A protein surface that mixes greasy side chains with charged ones poses two problems at once: a binder has to cover the first while leaving the second with water or a partner. The target here, a periplasmic heavy metal sensor from unclassified Nitrospirota, presented such a surface to a 92-residue minibinder. All structures and outcomes below were computed, not measured.

Target sequence: MKRWAISMLVLGTLGTPGPTSAEKPCDDYPESKRKRCETVWKRINADAASEMAQFGRTQLKRRQEGTISQEQHLRENMAFIKHSAEKRLELLSEQMGKK

Starting binder: MLELSSEELLELLEEVWELLKKGTITKADAINLAVLKARMFAAEKDKPSKKEFVKTFKEILDYLEEQGFEEKEPPAYVKLFKTAKKLLKEIE

In the starting model, the binder's first two helices lay against target L74, M78 and I81. Around them, binder E15 paired with target K82, binder D29 with target R88, and binder K27 and K72 with target E23. Each round altered the best design so far, the baseline.

For predicted binding, the first change, L2K, was beneficial. Neither residue at this N-terminal loop position held a steady target contact, but binder L4 gained a backbone hydrogen bond to target Q70. Lysine may have helped indirectly by altering how the loop lay. L2K entered the baseline.

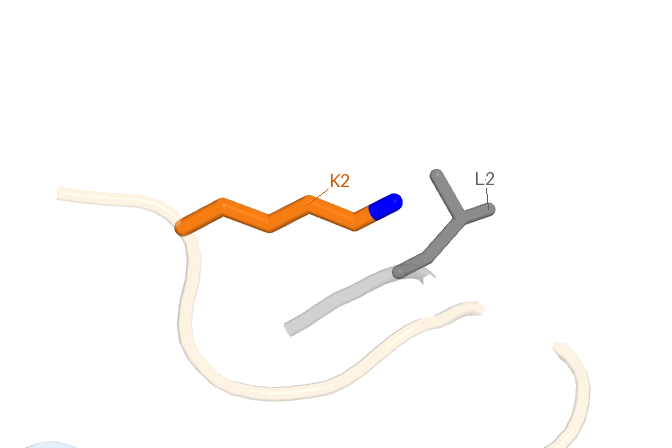
L2K, with the old binder laid onto the new pose and no target residue near enough to draw; close-ups show old side chains gray, new ones orange and target residues blue. Only one of the repeated predictions is pictured each time, with dashes for its possible hydrogen bonds; only those that persist from model to model count as bonds in the text.

Next came V16A, which lowered predicted affinity relative to the baseline. In helix 1, the valine had rested against target M78. The variant could not be placed reliably, but alanine's two missing methyl groups plausibly left that methionine less well covered. Valine stayed.

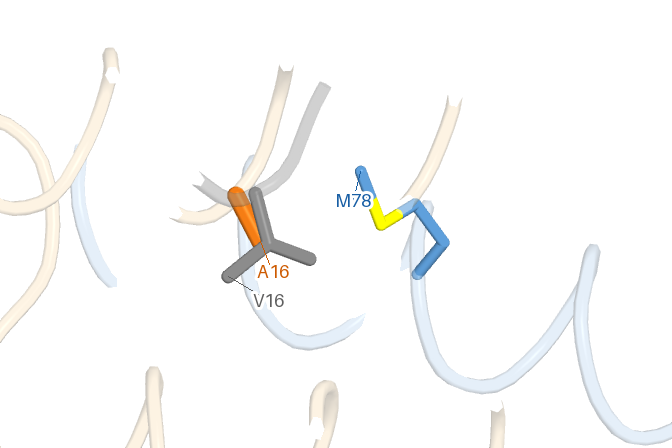
V16A, with target M78.

The verdict on L33F+L36I was a greatly impaired binder in the prediction. From helix 2, L33 had met target N77, M78 and I81, and L36 had met target H73, L74 and N77. No dependable arrangement emerged for the variant. A bulky ring or a β-branched side chain could have spoiled the fit, but their effects were not separated, and both were dropped.

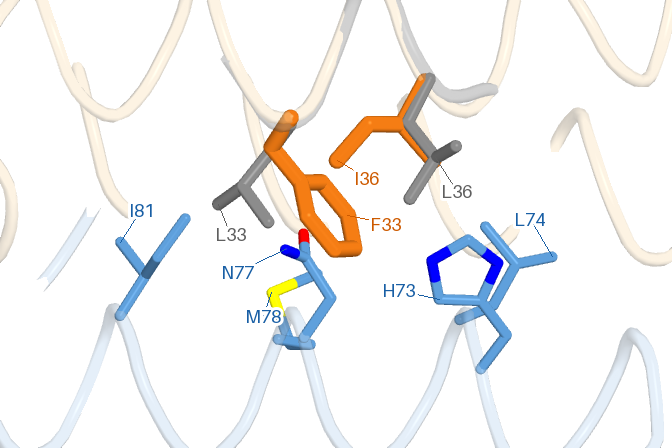
L33F+L36I laid onto the earlier design's pose, with target H73, L74, N77, M78 and I81.

With L20W, binding was expected to be severely compromised. This helix 1 leucine had no lasting target contact, and the variant's placement was uncertain, so the contacts offered no explanation. Perhaps the large indole disturbed the binder's own packing. The baseline stood.

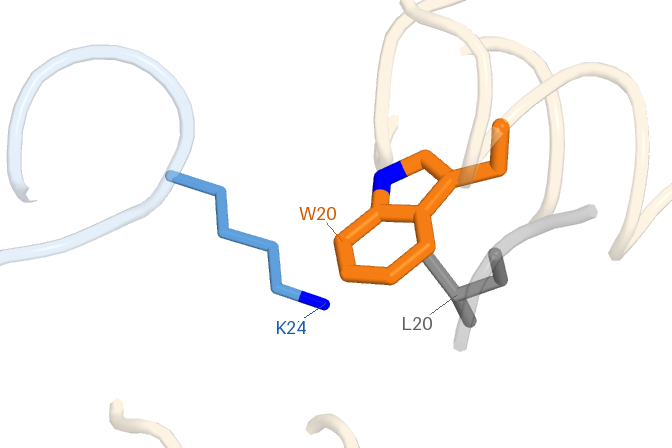
L20W laid onto the earlier design's pose, with target K24.

Between the baseline and L19A, the better predicted binder was the baseline, by far. L19, in helix 1, had leaned on target K82, whose long hydrocarbon stem can make a good partner for leucine. Alanine probably could not reach it, although the modelled complex was too uncertain to show this.

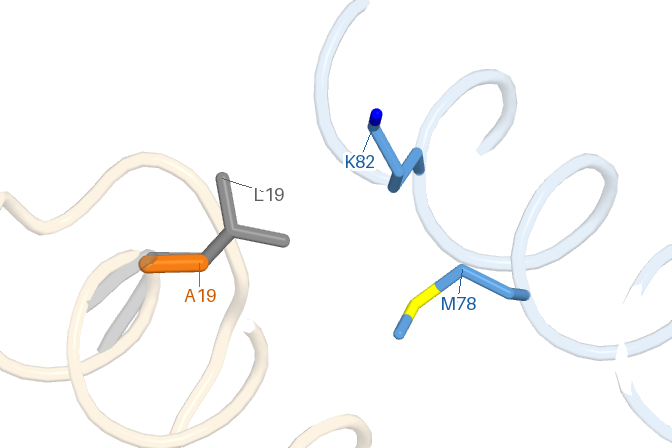
L19A laid onto the earlier design's pose, with target M78 and K82.

Carrying T26Y, the design was predicted to bind much less readily. The loop threonine had sat against target W41, whereas the tyrosine variant found no convincing position. The turn between the helices may have lacked room for a ring, even with an aromatic partner nearby. Threonine was kept.

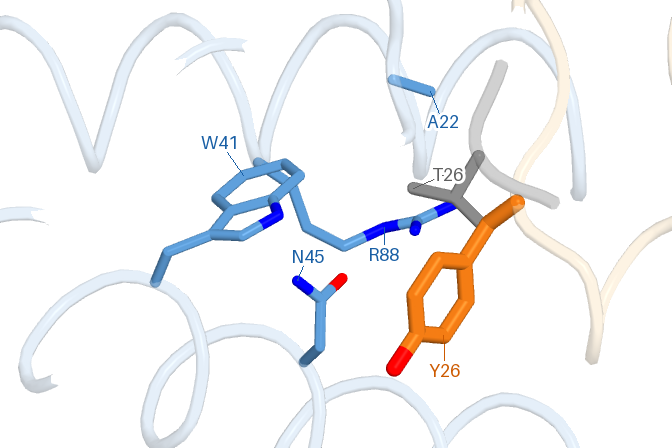
T26Y, with target A22, W41, N45 and R88.

For modelled binding, M40D was highly beneficial. The helix 2 methionine had lain against target Q70 and L74. Aspartate still touched Q70, hydrogen-bonded to it and formed a salt bridge with target R63, while binder L36 lost its contact with target L74. This end of the site apparently rewarded a short, charged hydrogen-bond acceptor enough to outweigh some lost packing. M40D joined L2K in the baseline.

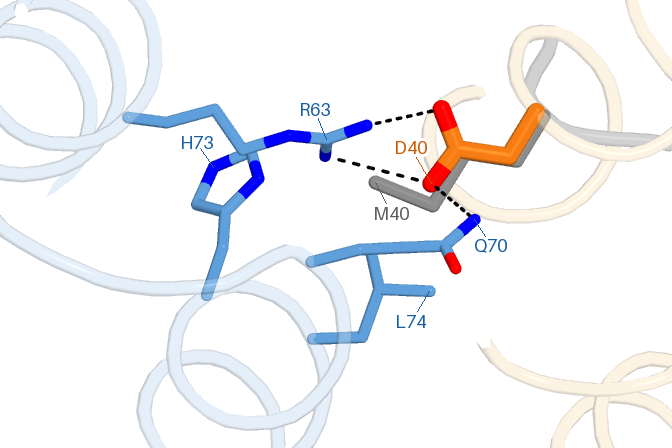
M40D, with target R63, Q70, H73 and L74.

The following round brought M1N+K37F, and predicted affinity rose. In helix 2, K37 had only grazed target L74 and M78, whereas phenylalanine packed against both. At the binder's tip, N1 brushed target S69, where M1 had held no steady contact.

The binder also shifted: its K2 gained a main-chain hydrogen bond with the backbone of target E71, and its L36 and D40 picked up target L74 as its L12 let go. A ring covering two hydrophobic side chains seemed the likelier cause, but neither change was tested alone. Both were carried forward.

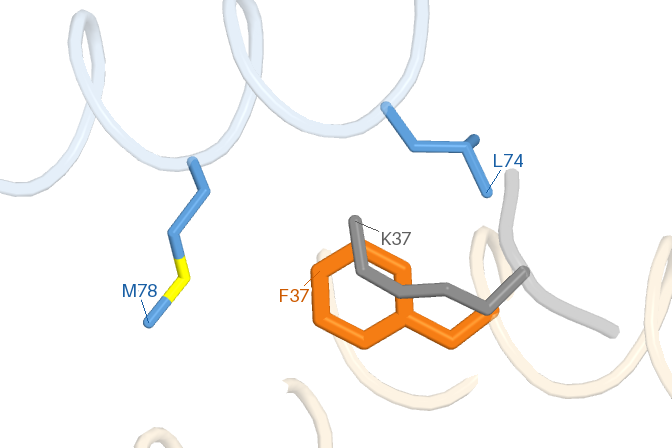
K37F, with target L74 and M78.

A28Y+E73F was judged a roughly equivalent binder in the prediction. Position 28, in helix 2, stayed off the target, and loop position 73 lost a faint contact with target P17. The binder moved, bringing its I25 against target A85, but neither new ring found a steady partner, which may be why they added nothing. Neither was kept.

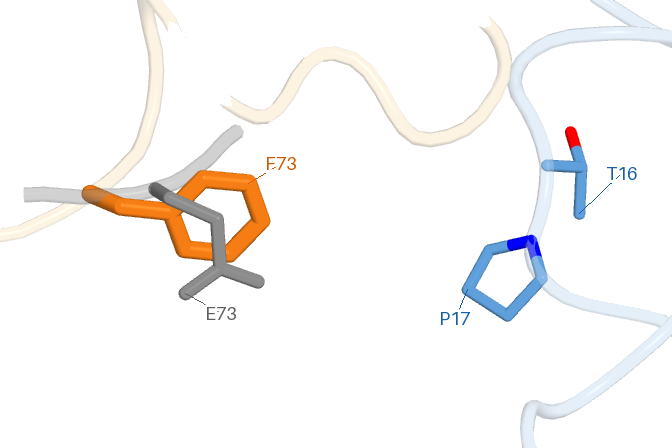
E73F, with target T16 and P17.

With L36Y, expected binding was essentially untouched. Leucine had contacted target L74 and N77; after a shift of the binder, tyrosine contacted target H73 and N77. This looked like an even exchange of packing partners, and leucine remained.

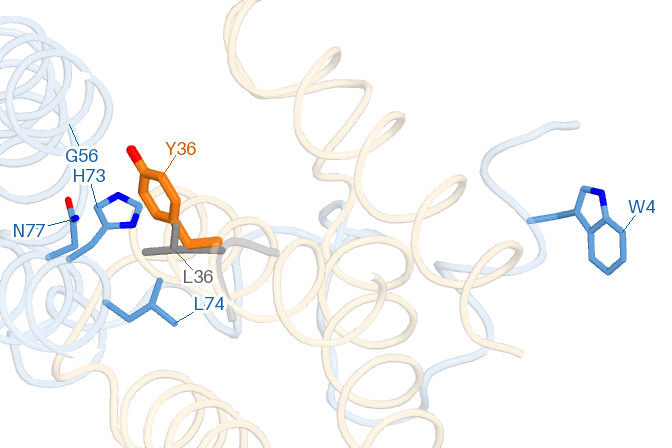
L36Y, with target W4, G56, H73, L74 and N77.

Of the baseline and D29T+Y77K, the prediction strongly preferred the baseline. In helix 2, D29 had packed against target I81 and paired with target R88; threonine merely skimmed target L14 and G15. In helix 4, lysine lost the contact that Y77 had made with target L14.

The binder settled differently, gaining packing on target M78 and A85 through its L12 and T24. However, its K2 and L4 lost their backbone hydrogen bonds, its E15 left target M78, and its E8 approached the like-charged target E71. The broken salt bridge was a plausible cause, though the lysine could have contributed.

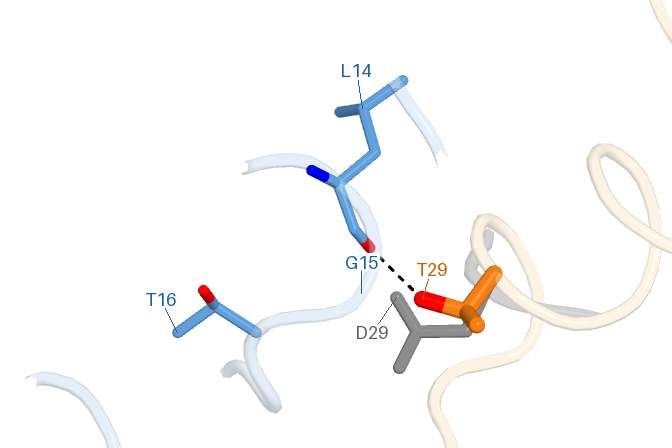
D29T, with the old binder laid onto the new pose and target L14, G15 and T16.

Bearing N32F, the design was predicted to bind about as before. The helix 2 asparagine had made no stable contact, and phenylalanine reached target I81 as the binder shifted. Binder D29 and L33 already covered that isoleucine in the baseline, so more cover may have been redundant. The change was not retained.

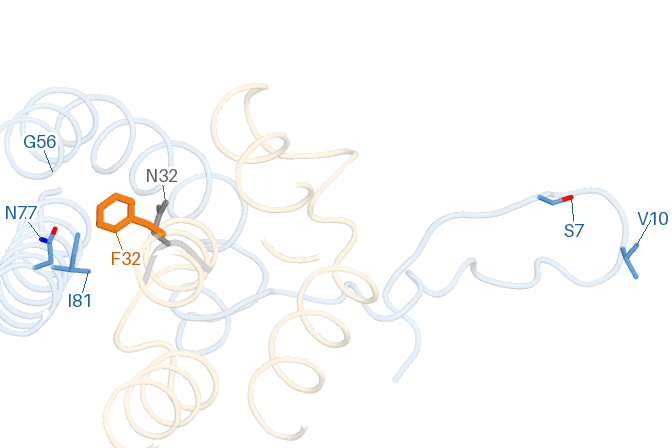
N32F, with target S7, V10, G56, N77 and I81.

For computed binding, L36A was inconsequential. The binder repositioned, and leucine's packing against target L74 and N77 dwindled to a light touch on L74. With both alanine and tyrosine tolerated, position 36 seemed to contribute little in this baseline despite lying in the interface. Leucine again stayed.

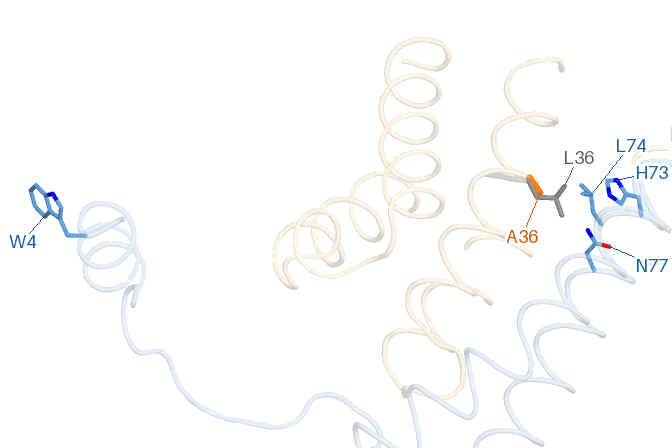
L36A, with target W4, H73, L74 and N77.

Then came L4G+R39L, which lowered predicted affinity. Loop residue L4 had nestled against target Q70, E71 and L74 and made a backbone hydrogen bond to Q70; glycine kept none of this. In helix 2, L39 packed against target I6, where arginine had only brushed target A5 and I6.

In the shifted complex, binder L9 and L12 reached target L74 and M78, respectively, but binder K2 lost its hydrogen bond and binder E8 neared the negative charge of target E71. Flexible glycine may have released the N-terminal loop, though the pairing left that unproven. Both changes were discarded.

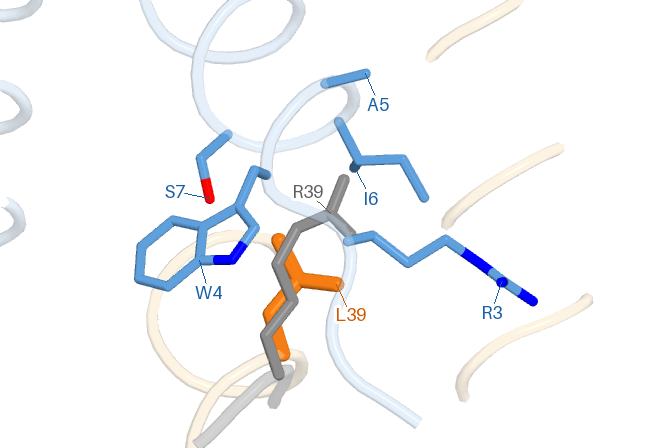
R39L, with target R3, W4, A5, I6 and S7.

The computed verdict on L9V was a comparable binder. This helix 1 leucine had just reached target L74, and valine made similarly glancing contacts with target Q70 and L74. There was presumably little to gain or lose, and the baseline held.

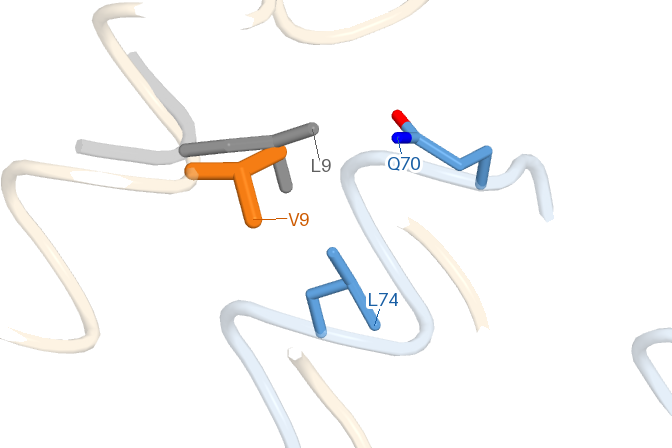
L9V, with target Q70 and L74.

With Y77F, binding was expected to stay much the same. Phenylalanine did not maintain the helix 4 tyrosine's contact with target L14, suggesting that both the contact and the hydroxyl were dispensable. That pointed toward D29T in the earlier pair, without clearing lysine, which also removed the ring and added a charge. Tyrosine was kept.

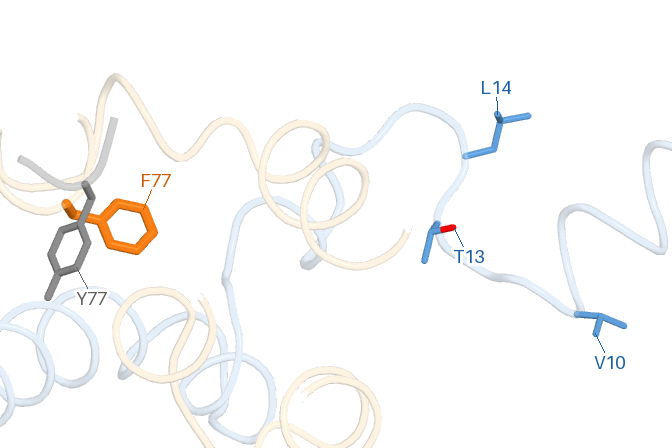
Y77F, with target V10, T13 and L14.

The best design overall was M1N+L2K+K37F+M40D, which ranked far above the start and had a confidently predicted interface.

Its sequence: NKELSSEELLELLEEVWELLKKGTITKADAINLAVLFARDFAAEKDKPSKKEFVKTFKEILDYLEEQGFEEKEPPAYVKLFKTAKKLLKEIE

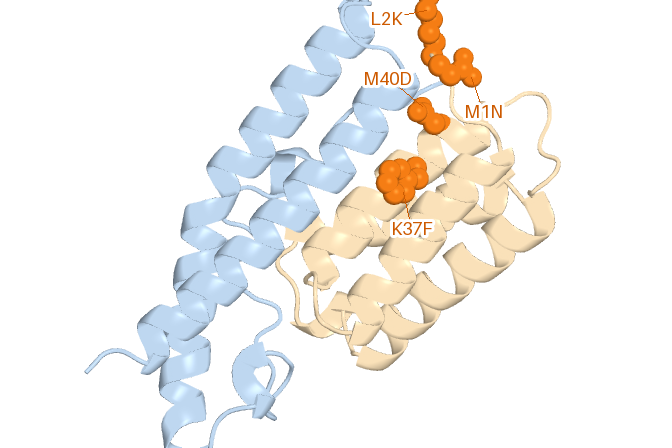
The whole final complex, with the target pale blue, the binder pale orange and the side chains that differ from the start as orange spheres.

Taken together, the predictions favored a binder that covered target L74, M78 and I81 with hydrophobic side chains, here V16, L33 and F37, and set L19 against target K82. Around that patch they favored complementary charges, most clearly an aspartate at binder position 40 facing target R63 and Q70, and probably D29 facing target R88. The salt bridges from binder E15, K27 and K72 persisted but were never tested directly. At the N-terminus, the preferred loop carried K2 and L4, with backbone hydrogen bonds to target E71 and Q70.

The predictions disfavored trimming binder positions 16 or 19 to alanine and putting large rings at 20 or 26. Replacing binder L4, D29 or L33 also looked risky, though that evidence came only from paired changes. Binder positions 9, 32 and 36 tolerated the single changes tried, and an added aromatic contact was not in itself enough to improve predicted binding.